Biochemist: The target is the glutamine transport ATP-binding protein GlnQ from Gammaproteobacteria.

Target sequence: MVFQQFHLIPFLTALENVMLAQHYHSVVDEVAARKVLDQVGLGHRFDHLPSQLSGGEQQRVCIARALVNEPR

Starting nanobody, numbered sequentially along the chain: QVQLQESGGGLVQPGGSLTLSCAASGYTSSIAIIGWFRQAPGKENEGVAAIFSFTGRTTYADSVKGRFTISRDNAKDTVYLRMNSLKPEDTAIYYCASIDIDNVRSGEYQYWGQGTQVTVSS

The predicted pose of the binder on its target:
């Protein structure tokens, strides 16, 4: 259950996982993706793969992925 | 519906250089990753290098680090593999391949070029 909650693509970095979600909804915007990752406390983890993140950090990438496509 | 076409292969002496090109056509905006693979006689296909469309991030097999460079043009429709300091063990058929965004979860390359021969021999 916990592993399925995250659904991060293991060969993509945290930043790339967020930018992929942007692609499906609008336009890819690296600045916005970095901003939402920073908002969830991962401003120093942009280039980390999921295997380099704790379970809590992986959960925050998923939160950032959801936030990046929300208005305002 | 992506088509890939390699070019630039040939015969080169040890220590020489070659640059391979991979021209992509069709729905190229859907490409997430383009990679180079090679297959030497009697050996399994192995990954050589890859470039990620969103970030331009590159990865390399240990056997080619420092000698090979993957890059792309500004339009992202052509990917290059610059091969320096070539060795006889680099002799292989080189293939470019791509993963569409919709298939990144699988990690499986779905579109393949026809291959270009690189031969390193005296």
């Amino acid at each position: 259950m916990v592993f399925q909650q995250f659904h991060l693509i293991p060969f993509l970095t945290a930043l790339e996982n967020v930018m992929l979600a942007q692609h499906y909804h609008s336009v890819v915007d690296e600045v916005a993706a970095r901003k939402v990752l920073d908002q969830v406390g991962l401003g120093h983890r942009f280039d980390h793969l999921p295997s380099q993140l704790s379970g809590g950090e992986q959960q925050r990438v998923c939160i950032a992925r959801a936030l990046v496509n929300e208005p305002r | 519906q992506v088509q890939l076409q390699e070019s630039g292969g040939g015969l080169v002496q040890p220590g020489g250089s070659l640059t391979l090109s991979c021209a992509a056509s069709g729905y190229t905006s859907s490409i997430a990753i383009i990679g180079w693979f090679r297959q030497a006689p009697g050996k399994e296909n192995e990954g050589v290098a890859a470039i990620f469309s969103f970030t331009g991030r590159t990865t390399y097999a240990d056997s080619v680090k420092g000698r090979f460079t993957i890059s792309r043009d500004n339009a992202k429709d052509t990917v290059y593999l610059r091969m320096n300091s070539l060795k006889p063990e680099d002799t292989a058929i080189y293939y470019c391949a791509s993963i569409d965004i919709d298939n990144v979860r699988s990690g499986e390359y779905q579109y393949w070029g026809q291959g270009t021969q690189v031969t390193v021999s005296s």

Structural biologist: Every structure and binding outcome here is a prediction from a modeled complex, not a measurement.

Biochemist: The first step is F52Y, in the nanobody's CDR2. What happens?

Structural biologist: Predicted binding is stronger. The starting design has no reliable placement on the target, whereas the mutant settles with Y52 against target L12. Tyrosine keeps the aromatic ring and adds a hydroxyl, which may suit a partly exposed site, although that contact alone does not explain the gain. This becomes the parent sequence, on which the next mutation is made.

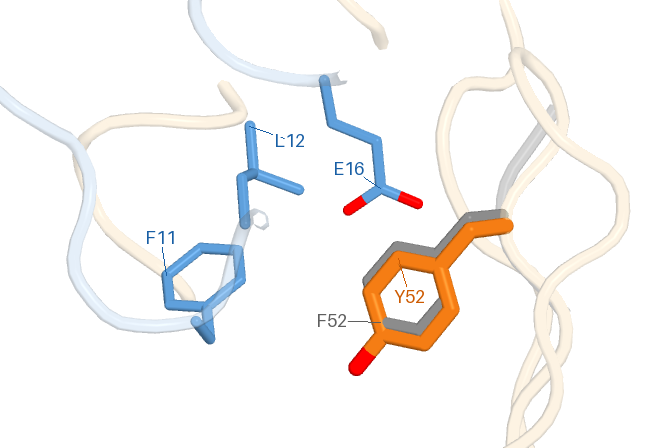
F52Y is shown with the old side chain in gray, the new one in orange, and target F11, L12 and E16 in blue. Only one of the repeated predictions is pictured each time, with dashes for its possible hydrogen bonds; the text goes by what most predictions agree on, which may be fewer bonds.

Biochemist: What about I101T, in CDR3?

Structural biologist: It is expected to be a much weaker binder. In the parent sequence, I101 rests against target H23 and Y24, and its backbone hydrogen-bonds to Y24. With threonine, the nanobody has no dependable pose. In this background, the larger hydrophobic side chain may be needed to hold the loop on the target helix. I101 stays.

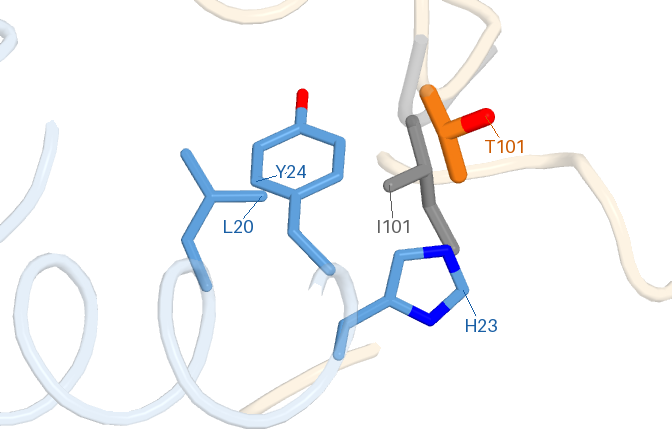
I101T is overlaid on the parent pose beside target L20, H23 and Y24.

Biochemist: How does A32L, in CDR1, fare?

Structural biologist: Predicted affinity is higher. Alanine makes no consistent contact, but the longer leucine reaches target L12, plausibly covering more of that nonpolar side chain. Binder F54 also picks up a contact with target E16. A32L joins F52Y in the parent sequence.

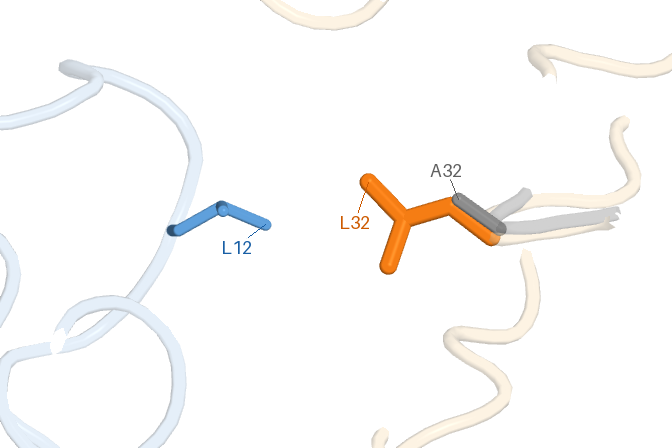
A32L is shown with target L12.

Biochemist: And R105Y, in CDR3?

Structural biologist: Predicted binding is about the same. R105 only grazes target I9, while tyrosine lies more fully against it. Meanwhile, binder I101 loses its packing against target Y24, so the gain and loss may cancel. The mutation is not kept.

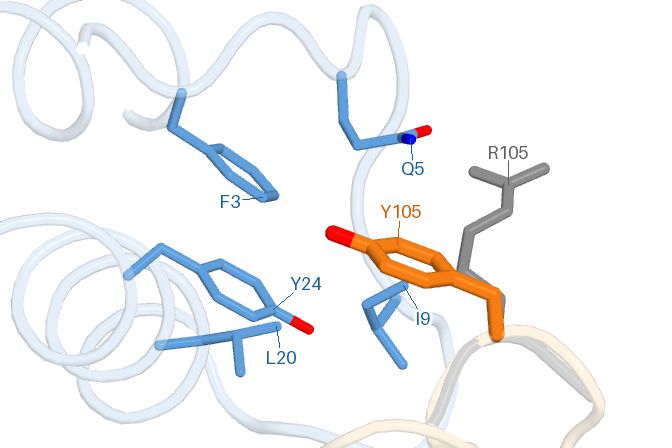
R105Y appears with target F3, Q5, I9, L20 and Y24.

Biochemist: What does T55N do in CDR2?

Structural biologist: The predicted effect is strongly negative. T55 both hydrogen-bonds to target E16 and sits against it, and with asparagine no convincing complex emerges. Asparagine can form hydrogen bonds too, so the likely requirement is threonine's particular geometry, a short, branched side chain with a hydroxyl beside a methyl group. T55 stays.

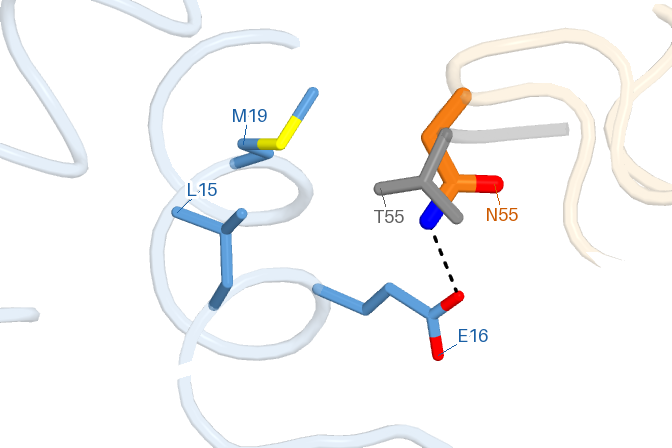
T55N is shown near target L15, E16 and M19.

Biochemist: What about its neighbor, with F54L?

Structural biologist: Predicted affinity is essentially unchanged. F54 touches target E16, M19, L20 and V28. Leucine keeps all but V28, and binder T55 gains a contact with target M19. A sizable aliphatic side chain thus seems able to stand in for the ring on this largely hydrophobic patch. The parent sequence retains F54.

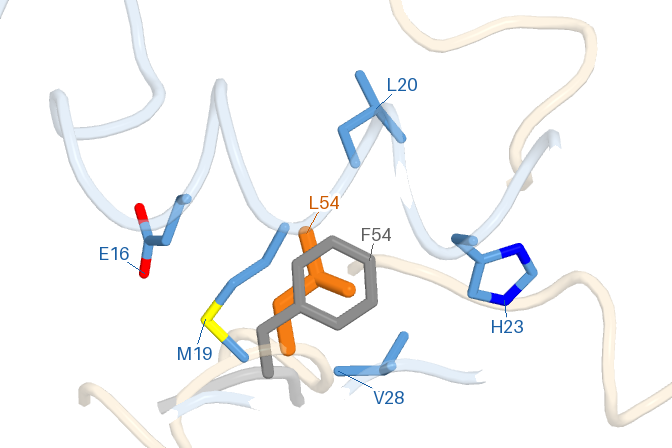
F54L is shown among target E16, M19, L20, H23 and V28.

Biochemist: The next step is I99K, in CDR3. What is the result?

Structural biologist: This mutant is expected to be a stronger binder. I99 has no persistent contact with the target, whereas K99 lies against target F11. Lysine's long hydrocarbon stem can reach an aromatic ring, and its charge may also interact favorably with one, though that is an inference. Binder I101 stops packing against target Y24, but the balance is favorable and I99K is carried forward.

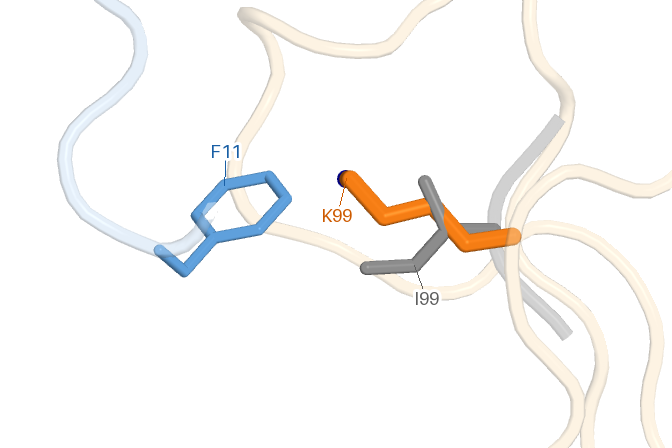
I99K is shown beside target F11.

Biochemist: How about R57L, in CDR2?

Structural biologist: Predicted binding is far weaker. R57 forms a salt bridge with target E16, hydrogen-bonds to the backbone of target F11 and leans on target T13. Leucine can supply neither polar interaction, which probably explains why the mutant lacks a well-defined position on the target. R57 stays.

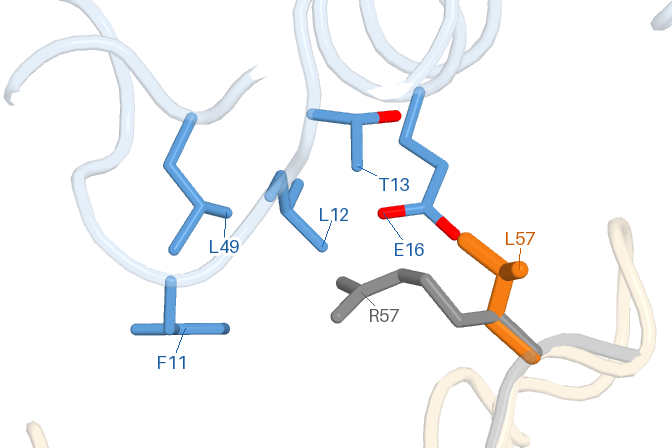
R57L is overlaid on the parent pose with target F11, L12, T13, E16 and L49.

Biochemist: What does I101T do on the current parent sequence?

Structural biologist: This time the predicted effect is positive. I101 contacts target L20 and H23 and makes a backbone hydrogen bond to target Y24. Threonine preserves all of that and adds a hydrogen bond to H23. Elsewhere, binder L32 renews its contact with target L12, while binder V104 loses one with target F11.

The background now includes A32L and I99K, which may steady the complex enough for a smaller, polar residue to be useful. Isoleucine also no longer has packing against Y24 to lose. Neither background mutation can be singled out as the cause of the reversal. I101T enters the parent sequence.

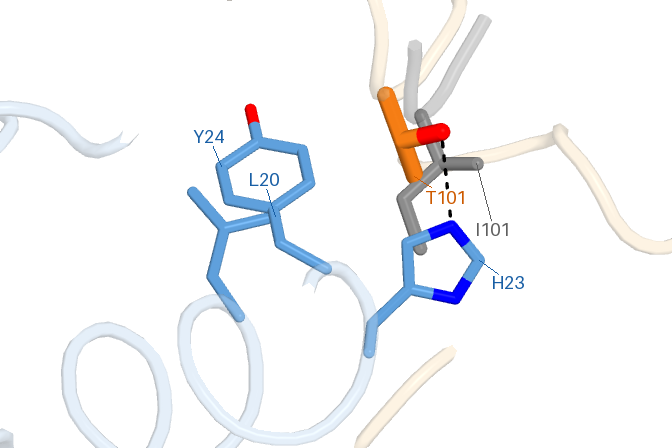
I101T is shown with target L20, H23 and Y24.

Biochemist: And S30R, in CDR1?

Structural biologist: The predicted effect is neutral. Neither serine nor arginine makes a lasting contact with the target, so the added length and charge apparently find no partner. S30 stays.

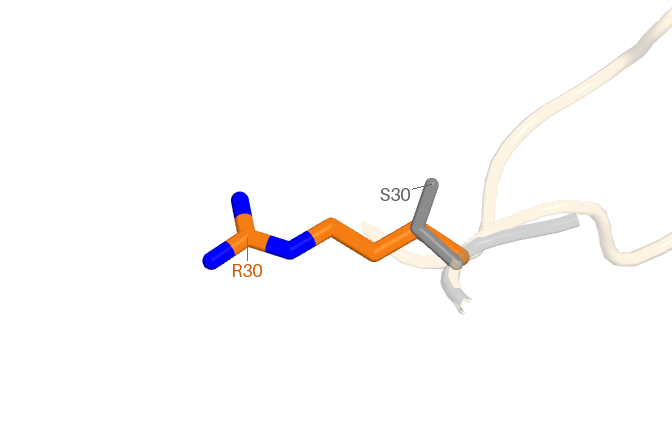
S30R is shown with no target residue close enough to draw.

Biochemist: What comes of R105N, in CDR3?

Structural biologist: Predicted affinity stays about level. In this parent sequence, R105 hydrogen-bonds to the backbone of target H7 and rests on target I9. Asparagine merely brushes target Q5 and I9. The thinner contacts do not account for the unchanged result, unless this part of the interface contributes little. R105 is retained.

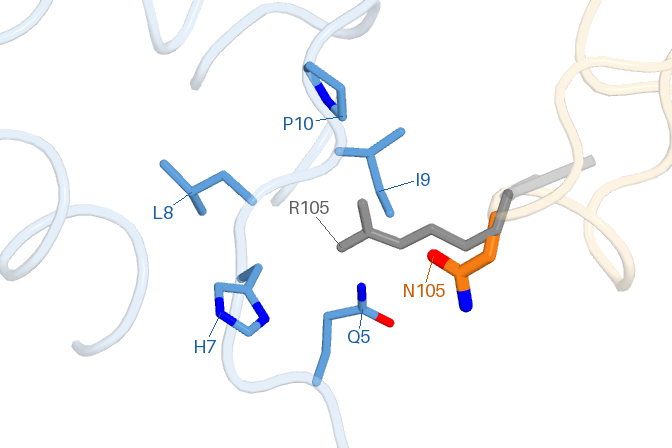
R105N appears with target Q5, H7, L8, I9 and P10.

Biochemist: Back in CDR2, what does F54S do?

Structural biologist: It is expected to be a far weaker binder. F54 now nestles against target M19, L20, H23 and V28, and the serine mutant cannot be placed with confidence. A small, polar side chain would presumably leave that patch uncovered. The mutation is dropped.

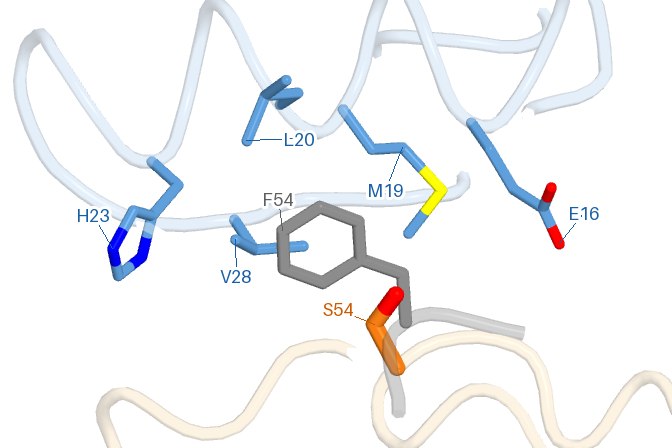
F54S is overlaid on the parent pose among target E16, M19, L20, H23 and V28.

Biochemist: And R57E, in the same loop?

Structural biologist: Predicted affinity is much lower. Arginine's links to target F11, T13 and E16 give way to a complex with no reliable arrangement. Glutamate would put a negative charge near E16 and cannot donate a hydrogen bond to the F11 backbone, so repulsion may compound the lost interactions. The parent sequence is unchanged.

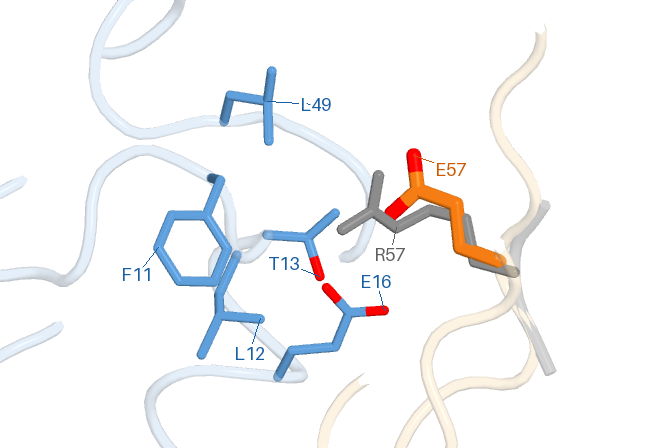
R57E is laid onto the parent pose near target F11, T13 and E16.

Biochemist: How does F54Q turn out?

Structural biologist: The predicted effect is strongly negative. In place of the ring's contacts with target M19, L20, H23 and V28, there is no trustworthy pose. Glutamine is much closer to leucine in size than serine is, yet only leucine is tolerated, albeit in an earlier background. That suggests the site needs hydrophobic character as well as bulk. F54 stays.

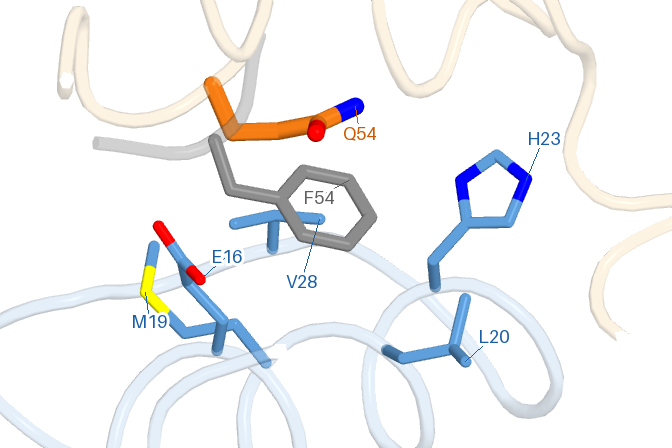
F54Q is laid onto the parent pose beside target M19, L20, H23 and V28.

Biochemist: What about V104T, in CDR3?

Structural biologist: Predicted binding is much weaker. V104 touches target I9 and L20, while threonine keeps only I9. The two side chains have nearly the same shape, but threonine swaps a methyl for a hydroxyl, which is probably costly between nonpolar neighbors. V104 is retained.

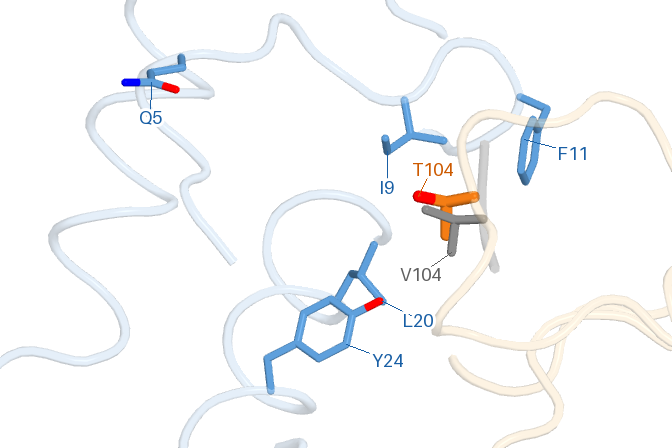
V104T is shown with target Q5, I9, F11, L20 and Y24.

Biochemist: What happens with R57F, in CDR2?

Structural biologist: Predicted affinity is far lower, and no clear binding mode remains. Phenylalanine offers bulk, but cannot reproduce arginine's salt bridge to target E16 or its hydrogen bond to the backbone of target F11. Together with the leucine and glutamate results, this points to a need for positive charge and hydrogen-bond donors. R57 stays.

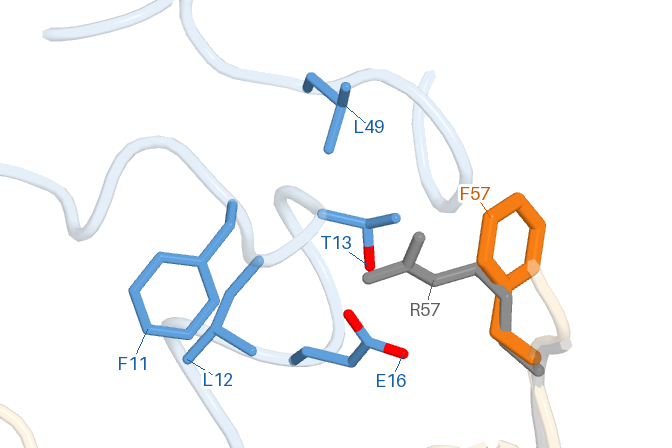
R57F is overlaid on the parent pose near target F11, T13 and E16.

Biochemist: Which design comes out best overall?

Structural biologist: The one carrying A32L, F52Y, I99K and I101T. Its predicted binding is far stronger than that of the starting nanobody, although confidence in its modeled interface is only moderate.

Final sequence: QVQLQESGGGLVQPGGSLTLSCAASGYTSSILIIGWFRQAPGKENEGVAAIYSFTGRTTYADSVKGRFTISRDNAKDTVYLRMNSLKPEDTAIYYCASKDTDNVRSGEYQYWGQGTQVTVSS

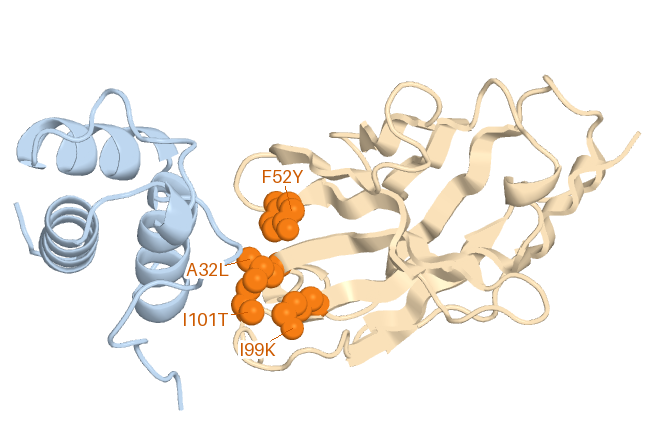
The whole final complex is shown with the target in pale blue, the binder in pale orange and the mutated side chains as orange spheres.

Biochemist: So what does this target want from a binder?

Structural biologist: The predictions favor hydrophobic coverage held in place by specific polar contacts. In CDR2, they favor arginine at 57 and threonine at 55, both engaging target E16, and a large nonpolar residue at 54, phenylalanine or leucine, over target M19 and L20. Binder Y52 and, from CDR1, L32 cover target L12, while binder I33 and K99 meet target F11.

In CDR3, they also favor nonpolar valine at 104 against target I9 and L20. Threonine at 101 adds a hydrogen bond to target H23, but is favored only in the background that includes L32 and K99. Binder positions 30 and 105 appear tolerant of the substitutions tried.

The changes to avoid are polar side chains at binder positions 54 and 104, asparagine at 55, and neutral hydrophobic or acidic replacements for R57, all of which sharply weaken predicted binding.